# Editing a nanobody against a protein adenylyltransferase

The target is a protein adenylyltransferase from Pseudomonadota, possibly one domain of it.

Target sequence: MGREIRSVDIAKGGTRFCTCGRIDAEAQKIFDALQKDHWLSGLNKERFCEKLAEYYCELNMIHPFREGNGRVQRIFFEHLALSAGYELDWENVSRDEWIQANIDGVNVNYGPMEKIFKRIVRPL

Starting nanobody: QVQLVESGGGLVQPGGSLRLSCAASGFDMRLYLMTWVRQAPGKGPEWIADIIVGFPRNRDDSTKGRFTISRDNAKNTLYLQMTSLKPEDTALYYCTAEGFGAIDPDEDDYYRGPGTQVTVSS

A model of the two together, with the target as the first chain:
């Protein structure tokens, strides 16, 4: 039998390629949407933080159970912010606040994340 | 089979220029955080610059304005354009790739090439 149940094989150390390929395709859709939104350029701080929170949480939902995705994702949005004229200062964001904002974002409540970004986004 | 192979290093005089290449195979670098790192003998690694989804960032103040990271997605190749080279730029230069993570914790999502030597000397 062809192992159409490769997810069971993943649990036994089977193939991870199909899952990884699907994640890459979904992530590309988010990046395409960001490109259509001009990579969030030309926005004032209030609108930038609103959009940043929305896109951050949308990308995070693609990888809800993935290890390590938080670091590379944060780096991506740091790069995007710099190109849009902003920097992110994470110094005053506690671990508990950050975790809760991400949990709320998975439930399509972007308010807590937007609140964090309004506090940490600074014009260059 | 994931592989990163650097090239373009060599001996160059102070003030000279070099362009380093990092050819990737076995994965699509478009969705990876790609980084140039250098390490001189007896020193720790220095993160020079990184790029993700086409957005470059300089990590090292001493090379800012002299070194430019870029990539060619069609060739799956990362570049470091180096200008105004100084003796203190002498080091082994290598690239790294880091993905958004794997669903299976046993899967590697970090790769490093063997590096290319850059020597800046009269």
């Amino acid at each position: 039998m062809g192992r159409e149940i490769r997810s069971v094989d993943i649990a036994k150390g089977g193939t991870r390629f199909c899952t990884c390929g699907r994640i890459d395709a979904e992530a590309q859709k988010i990046f395409d949407a960001l490109q259509k939104d001009h990579w969030l350029s030309g926005l004032n701080k209030e609108r930038f933080c609103e959009k940043l929170a929305e896109y951050y949480c949308e990308l995070n939902m693609i990888h809800p159970f993935r290890e390590g995705n938080g670091r590379v994702q944060r780096i991506f949005f740091e790069h995007l912010a710099l190109s849009a004229g902003y920097e992110l200062d994470w110094e005053n964001v506690s671990r508990d606040e950050w975790i809760q904002a991400n949990i709320d974002g998975v439930n399509v409540n972007y308010g807590p994340m937007e609140k964090i970004f309004k506090r940490i986004v600074r014009p260059l | 089979q994931v592989q990163l192979v650097e090239s373009g290093g060599g001996l160059v005089q102070p003030g000279g220029s070099l362009r380093l290449s990092c050819a990737a195979s076995g994965f699509d670098m478009r969705l990876y955080l790609m980084t140039w790192v250098r390490q001189a003998p007896g020193k720790g690694p220095e993160w020079i610059a990184d790029i993700i989804v086409g957005f470059p960032r300089n990590r090292d103040d001493s090379t800012k304005g002299r070194f430019t990271i870029s990539r060619d997605n069609a060739k799956n190749t990362l570049y470091l354009q180096m200008t105004s080279l100084k003796p203190e730029d002498t080091a082994l230069y290598y690239c790294t790739a880091e993905g958004f993570g794997a669903i299976d914790p046993d899967e590697d999502d970090y790769y490093r090439g063997p590096g290319t030597q850059v020597t800046v000397s009269s």

All structures and binding outcomes here come from computation, and none has been measured.

Variant 1. Ile51→Leu + Phe100→Ser underperforms the starting design, our baseline, in silico. In CDR3, Phe100 rests against the target's Phe31, Val72 and Gln73, whereas Ile51 in CDR2 only grazes target His79. The variant has no reliable pose. Losing the aromatic ring is the likelier cause, although the edits are not tested separately.

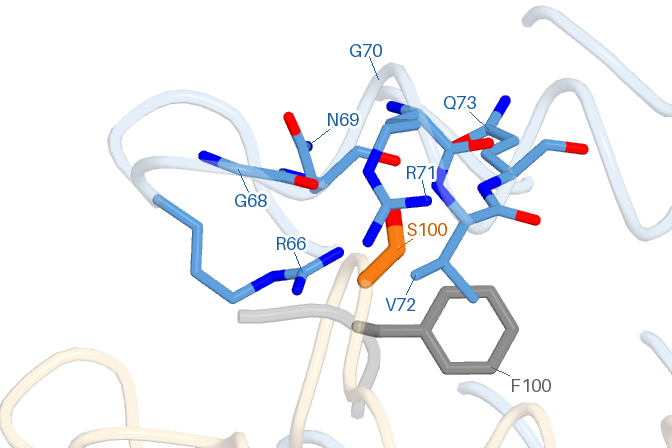
Phe100→Ser overlaid on the baseline pose near target Val72 and Gln73, with the old side chain gray, the new one orange and target residues blue. Each close-up shows one of several predicted models, with close polar atoms joined by dashes; the description keeps to bonds found in a majority of the models.

Variant 2. Glu107→Met, in CDR3, is predicted to be deleterious. The glutamate forms a salt bridge with target Arg16, which uncharged methionine cannot do. That loss may explain why the variant cannot be placed with confidence.

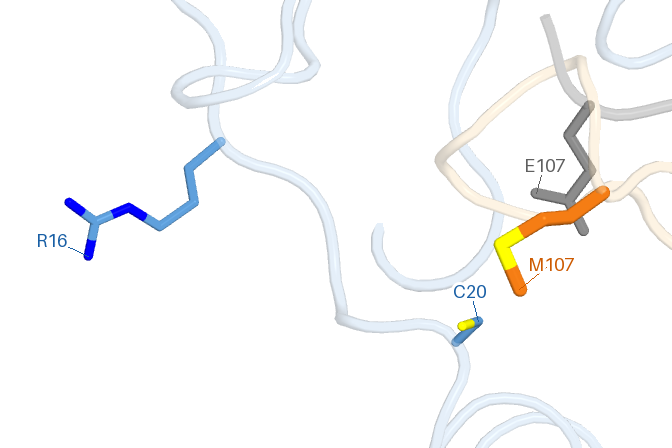
Glu107→Met beside target Arg16 and Cys20.

Variant 3. With Asp50→Pro + Ile51→Val in CDR2, predicted binding is weaker. Asp50 hydrogen-bonds to target His79, which Ile51 merely brushes. No dependable pose emerges. Proline both removes the bonding group and constrains the backbone, making it a plausible culprit, but valine may contribute.

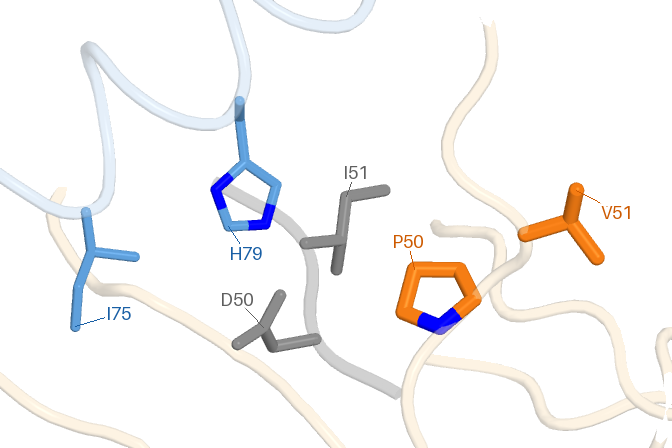
Asp50→Pro + Ile51→Val overlaid on the baseline pose near target Ile75 and His79.

Variant 4. Glu98→Asp + Ala102→Met, both in CDR3, gives a poorer predicted binder. Glu98 makes a salt bridge with target Arg71 and lies against Val72, while Ala102 hardly reaches the target's Arg66 and Glu67. The new pose is uncertain, and either edit could be responsible.

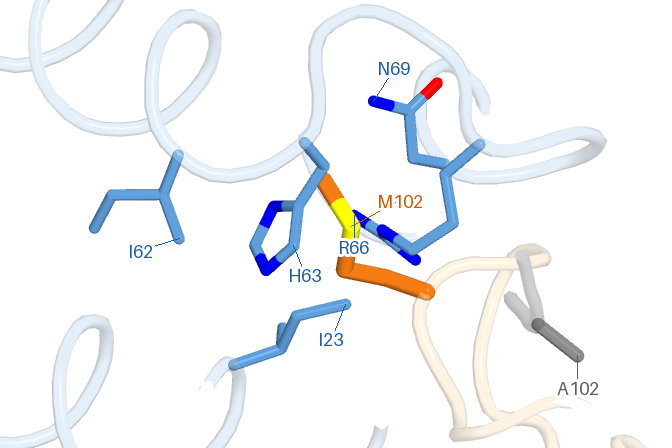
Ala102→Met overlaid on the baseline pose near target Ile62, His63 and Arg66.

Variant 5. Glu98→Asp alone lowers predicted affinity, again without a trustworthy pose. Aspartate keeps the charge but is one methylene shorter, so reaching target Arg71 and Val72 probably requires glutamate's length. Even a conservative edit can spoil the geometry of a salt bridge.

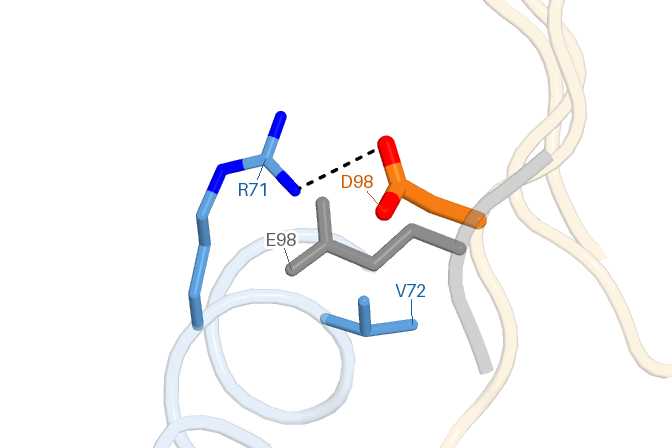
Glu98→Asp beside target Arg71 and Val72.

Variant 6. Arg57→Lys + Phe100→Trp outperforms the baseline in silico and replaces it. In a shifted pose, Trp100 keeps the old ring's contacts and adds the target's Leu59 and Phe76. Lys57, in CDR2, stays against target His79 and Leu82 but lacks arginine's salt bridge to Glu78. The larger indole plausibly fills this hydrophobic site better, though neither edit can be credited alone.

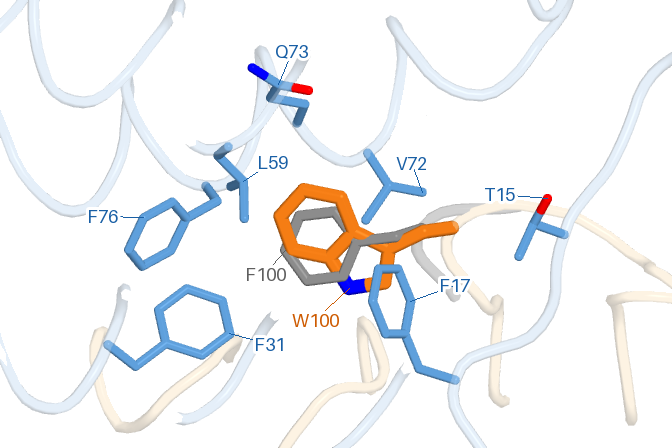
Phe100→Trp among target Phe31, Leu59, Val72, Gln73 and Phe76.

Variant 7. After Ile52→Thr in CDR2, predicted binding is much weaker. Isoleucine sits against the target's Phe76 and His79, and the variant finds no convincing pose. Threonine is similarly branched but smaller, and its hydroxyl probably suits these rings less well than hydrocarbon does.

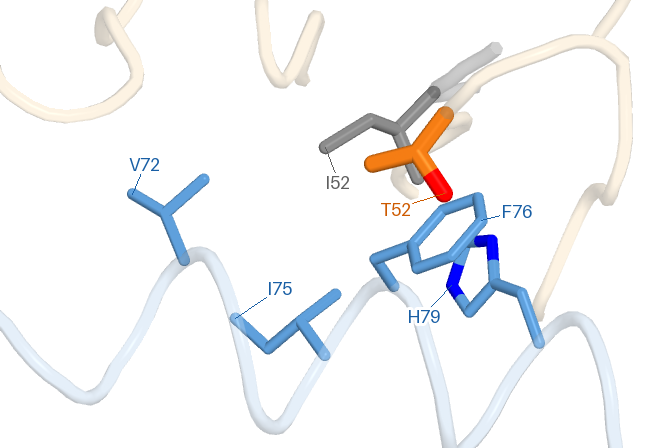
Ile52→Thr near target Ile75, Phe76 and His79.

Variant 8. Phe55→Thr + Glu98→Phe is predicted to be strongly deleterious. Phe55, in CDR2, covers the target's Trp39, Phe76, His79, Leu80 and Ser83, while Glu98 pairs with target Arg71. The variant cannot be positioned reliably. It gives up both a broad nonpolar surface and a charge, and either loss could matter.

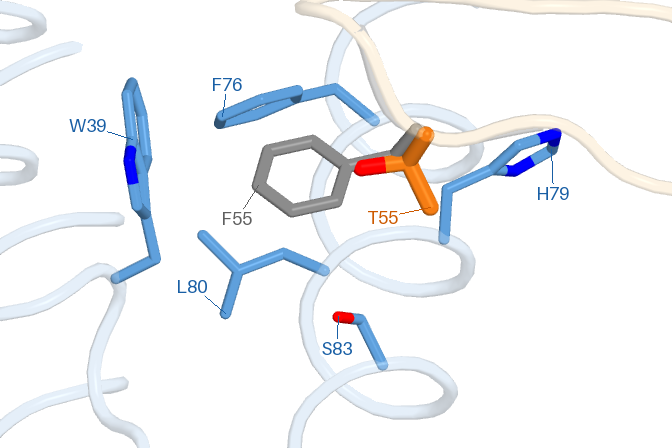
Phe55→Thr overlaid on the baseline pose near target Trp39, Phe76, His79 and Leu80.

Variant 9. Gly99→Asn, in CDR3, makes a far poorer predicted binder. Glycine only skims target Val72 and the new pose is unreliable, so contacts do not explain the result. The loop may need glycine's small size or backbone freedom.

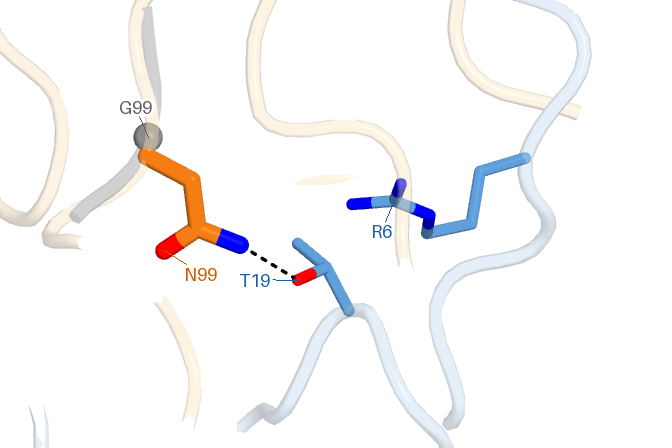
Gly99→Asn with target Arg6 and Thr19.

Variant 10. Phe55→Leu is predicted to be beneficial and joins the baseline. The pose adjusts, and leucine retains the target's Trp39, Phe76, His79 and Leu80 while losing Ser83. No new partner accounts for the gain. Perhaps a smaller, still hydrophobic side chain lets CDR2 settle more comfortably.

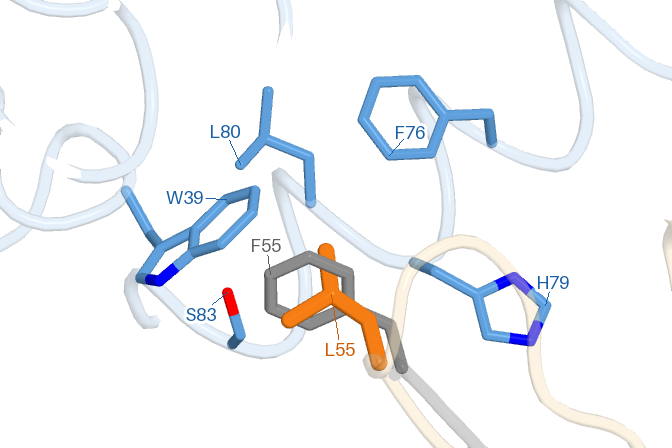
Phe55→Leu among target Trp39, Phe76, His79, Leu80 and Ser83.

Variant 11. Ile103→Thr + Glu107→Ser, in CDR3, is predicted to be neutral and is not carried forward. In the current baseline, Ile103 touches target Ile10 and Glu107 forms a salt bridge with target Arg6. After the pose moves, Thr103 meets target Gly68 and Ser107 has no lasting partner. Both original residues have changed partners since the start, which suggests that they are loose anchors by this stage.

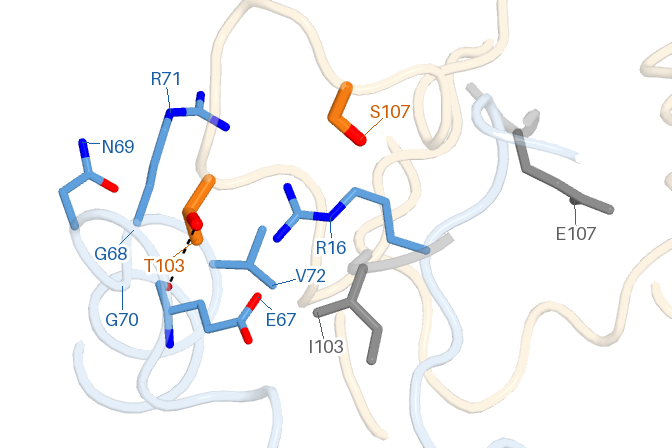
Ile103→Thr + Glu107→Ser near target Arg16 and Gly68, with the old binder overlaid on the new pose.

Variant 12. With Gly101→Phe in CDR3, predicted affinity is higher, and the variant becomes the baseline. Glycine scarcely meets target Phe65, whereas the new ring lies against the target's Ile23, Ala27, Ile62 and His63. The pose shifts, and the binder's Trp100 gains a hydrogen bond to target Gln73. Covering additional, largely nonpolar surface is a likely source of the gain.

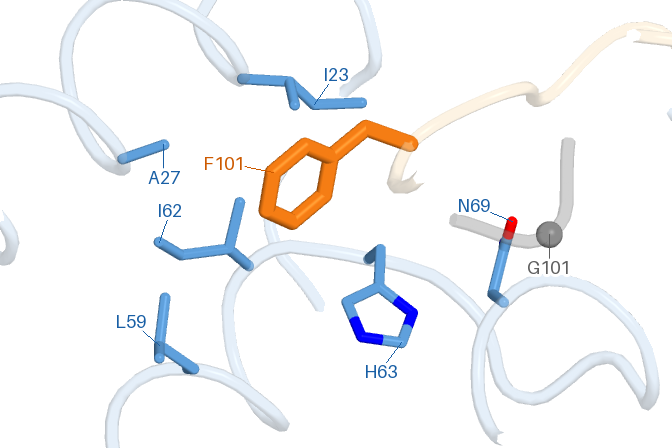
Gly101→Phe near target Ile23, Ala27, Ile62 and His63, with the old binder overlaid on the new pose.

Variant 13. Trp100→Val greatly underperforms in silico. Tryptophan spans the target's Phe31, Leu59, Val72, Gln73 and Phe76, and the valine variant yields no credible pose. Hydrophobicity alone seems insufficient, since valine has neither the indole's reach nor its ability to bond to Gln73.

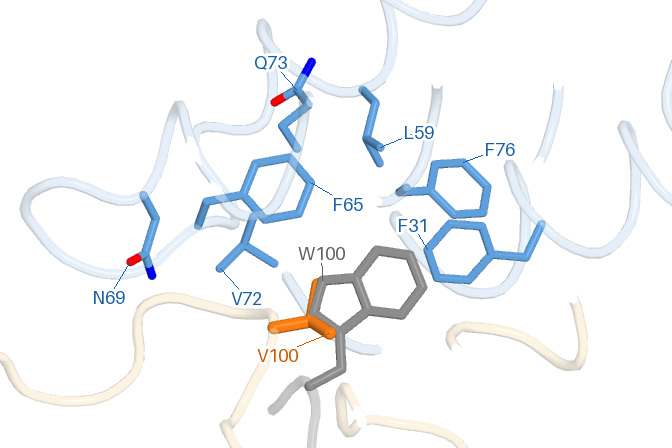
Trp100→Val among target Phe31, Leu59, Val72, Gln73 and Phe76.

Variant 14. Predicted affinity is lower for Phe101→Tyr + Pro105→Ser, both in CDR3. In an altered pose, Tyr101 keeps target Ala27 and His63 and gains a backbone hydrogen bond with Arg66, but loses Ile23 and Ile62. Binder position 105 makes only glancing contact before and after. The added hydroxyl may draw the ring off its nonpolar patch, or removing proline may loosen the loop.

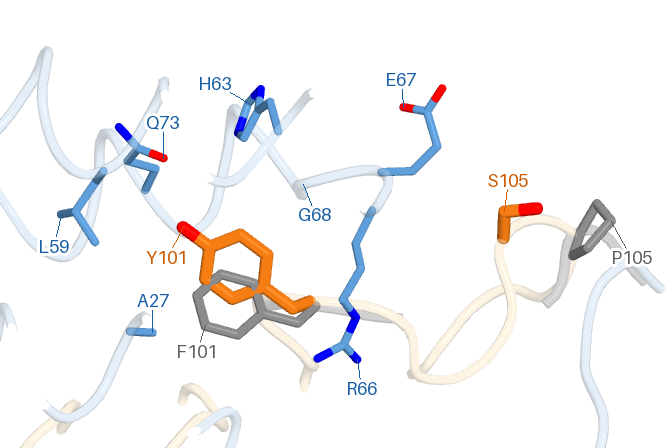
Phe101→Tyr + Pro105→Ser near target Ala27, His63, Arg66 and Glu67, with the old binder overlaid on the new pose.

Variant 15. Trp100→Thr leaves predicted binding far weaker. Threonine holds only target Val72, and the hydrogen bond to Gln73 disappears. As the pose changes, the binder's Phe101 leaves target Ile62 for Phe31 and Leu59, two of tryptophan's former partners. The neighboring ring apparently cannot make up for the missing indole.

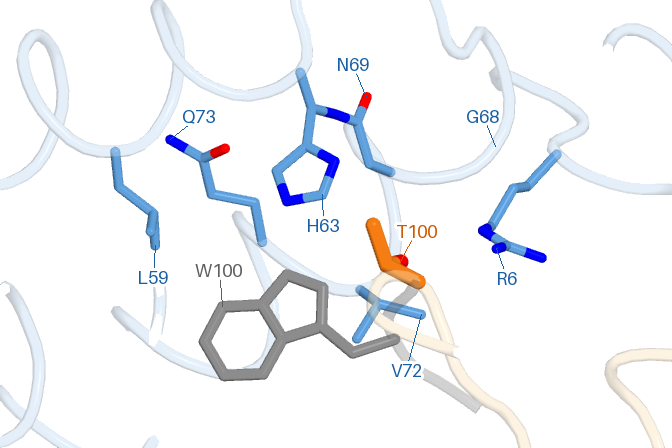
Trp100→Thr near target Leu59, Val72 and Gln73.

Variant 16. Arg30→Trp + Val53→Ile is a better predicted binder and becomes the baseline. In CDR1, Arg30 by now only brushes target Gln28, whereas Trp30 lies along the target's Asp24, Ala27, Gln28 and Phe31 and hydrogen-bonds to Asp24. In CDR2, Ile53 keeps valine's target partners, Phe31, Trp39 and Phe76. The pose shifts, parting binder Leu31 from target Asp24 and binder Phe101 from target Ala27. The indole's new contacts offer the clearest explanation, but a snugger isoleucine could also help.

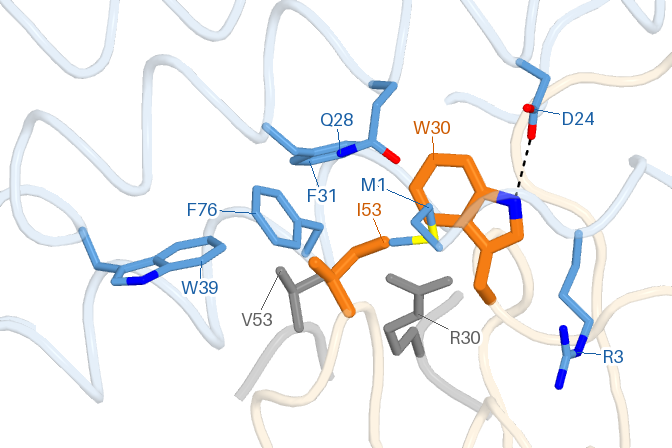
Arg30→Trp + Val53→Ile near target Asp24, Gln28, Phe31, Trp39 and Phe76.

Variant 17. Leu33→Phe, in CDR1, sharply lowers predicted affinity. Both side chains touch the target's Val72 and Ile75, but the pose moves. The binder's Trp30 loses its hydrogen bond to target Asp24, and binder Asp28 comes close to that same negative charge. The bulkier ring seems to displace the nanobody, with the cost appearing elsewhere in the loop.

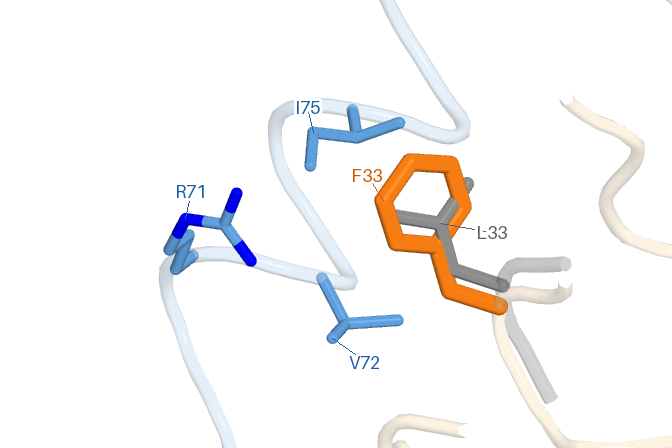
Leu33→Phe beside target Arg71, Val72 and Ile75.

The best design is variant 16, a far better predicted binder than the starting nanobody, with a confidently modelled interface. It carries Arg30→Trp + Val53→Ile + Phe55→Leu + Arg57→Lys + Phe100→Trp + Gly101→Phe.

Final sequence: QVQLVESGGGLVQPGGSLRLSCAASGFDMWLYLMTWVRQAPGKGPEWIADIIIGLPKNRDDSTKGRFTISRDNAKNTLYLQMTSLKPEDTALYYCTAEGWFAIDPDEDDYYRGPGTQVTVSS

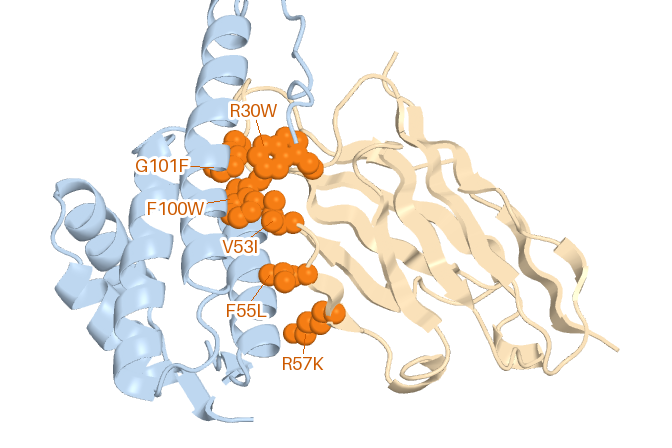
The final complex, with the target pale blue, the binder pale orange and side chains that differ from the start as orange spheres.

The predictions favor a binder that covers this target's hydrophobic, mostly helical surface with well-sized side chains. In CDR3, that means tryptophan at 100, reaching target Phe31, Leu59 and Phe76 and bonding to Gln73, and phenylalanine at 101, against target Ile23, Ile62 and His63. In CDR2, aliphatic Ile52 and Leu55 suit the surface around target Phe76 and His79. The binder's Trp30 and Ile53, favored as a pair, add to the cover around target Phe31.

Polar contacts complete the modelled interface. Binder position 98 favors glutamate, long enough to reach target Arg71, and binder Asp50 keeps its hydrogen bond to target His79. The binder's Glu107 appears to matter in the starting pose but less later.

The predictions argue against small residues at binder position 100, polar threonine at 52, a shorter acid at 98 and asparagine in place of Gly99. Nor is bulk always rewarded: large rings are favored where they reach new surface, but at positions 33 and 55 leucine does better than phenylalanine.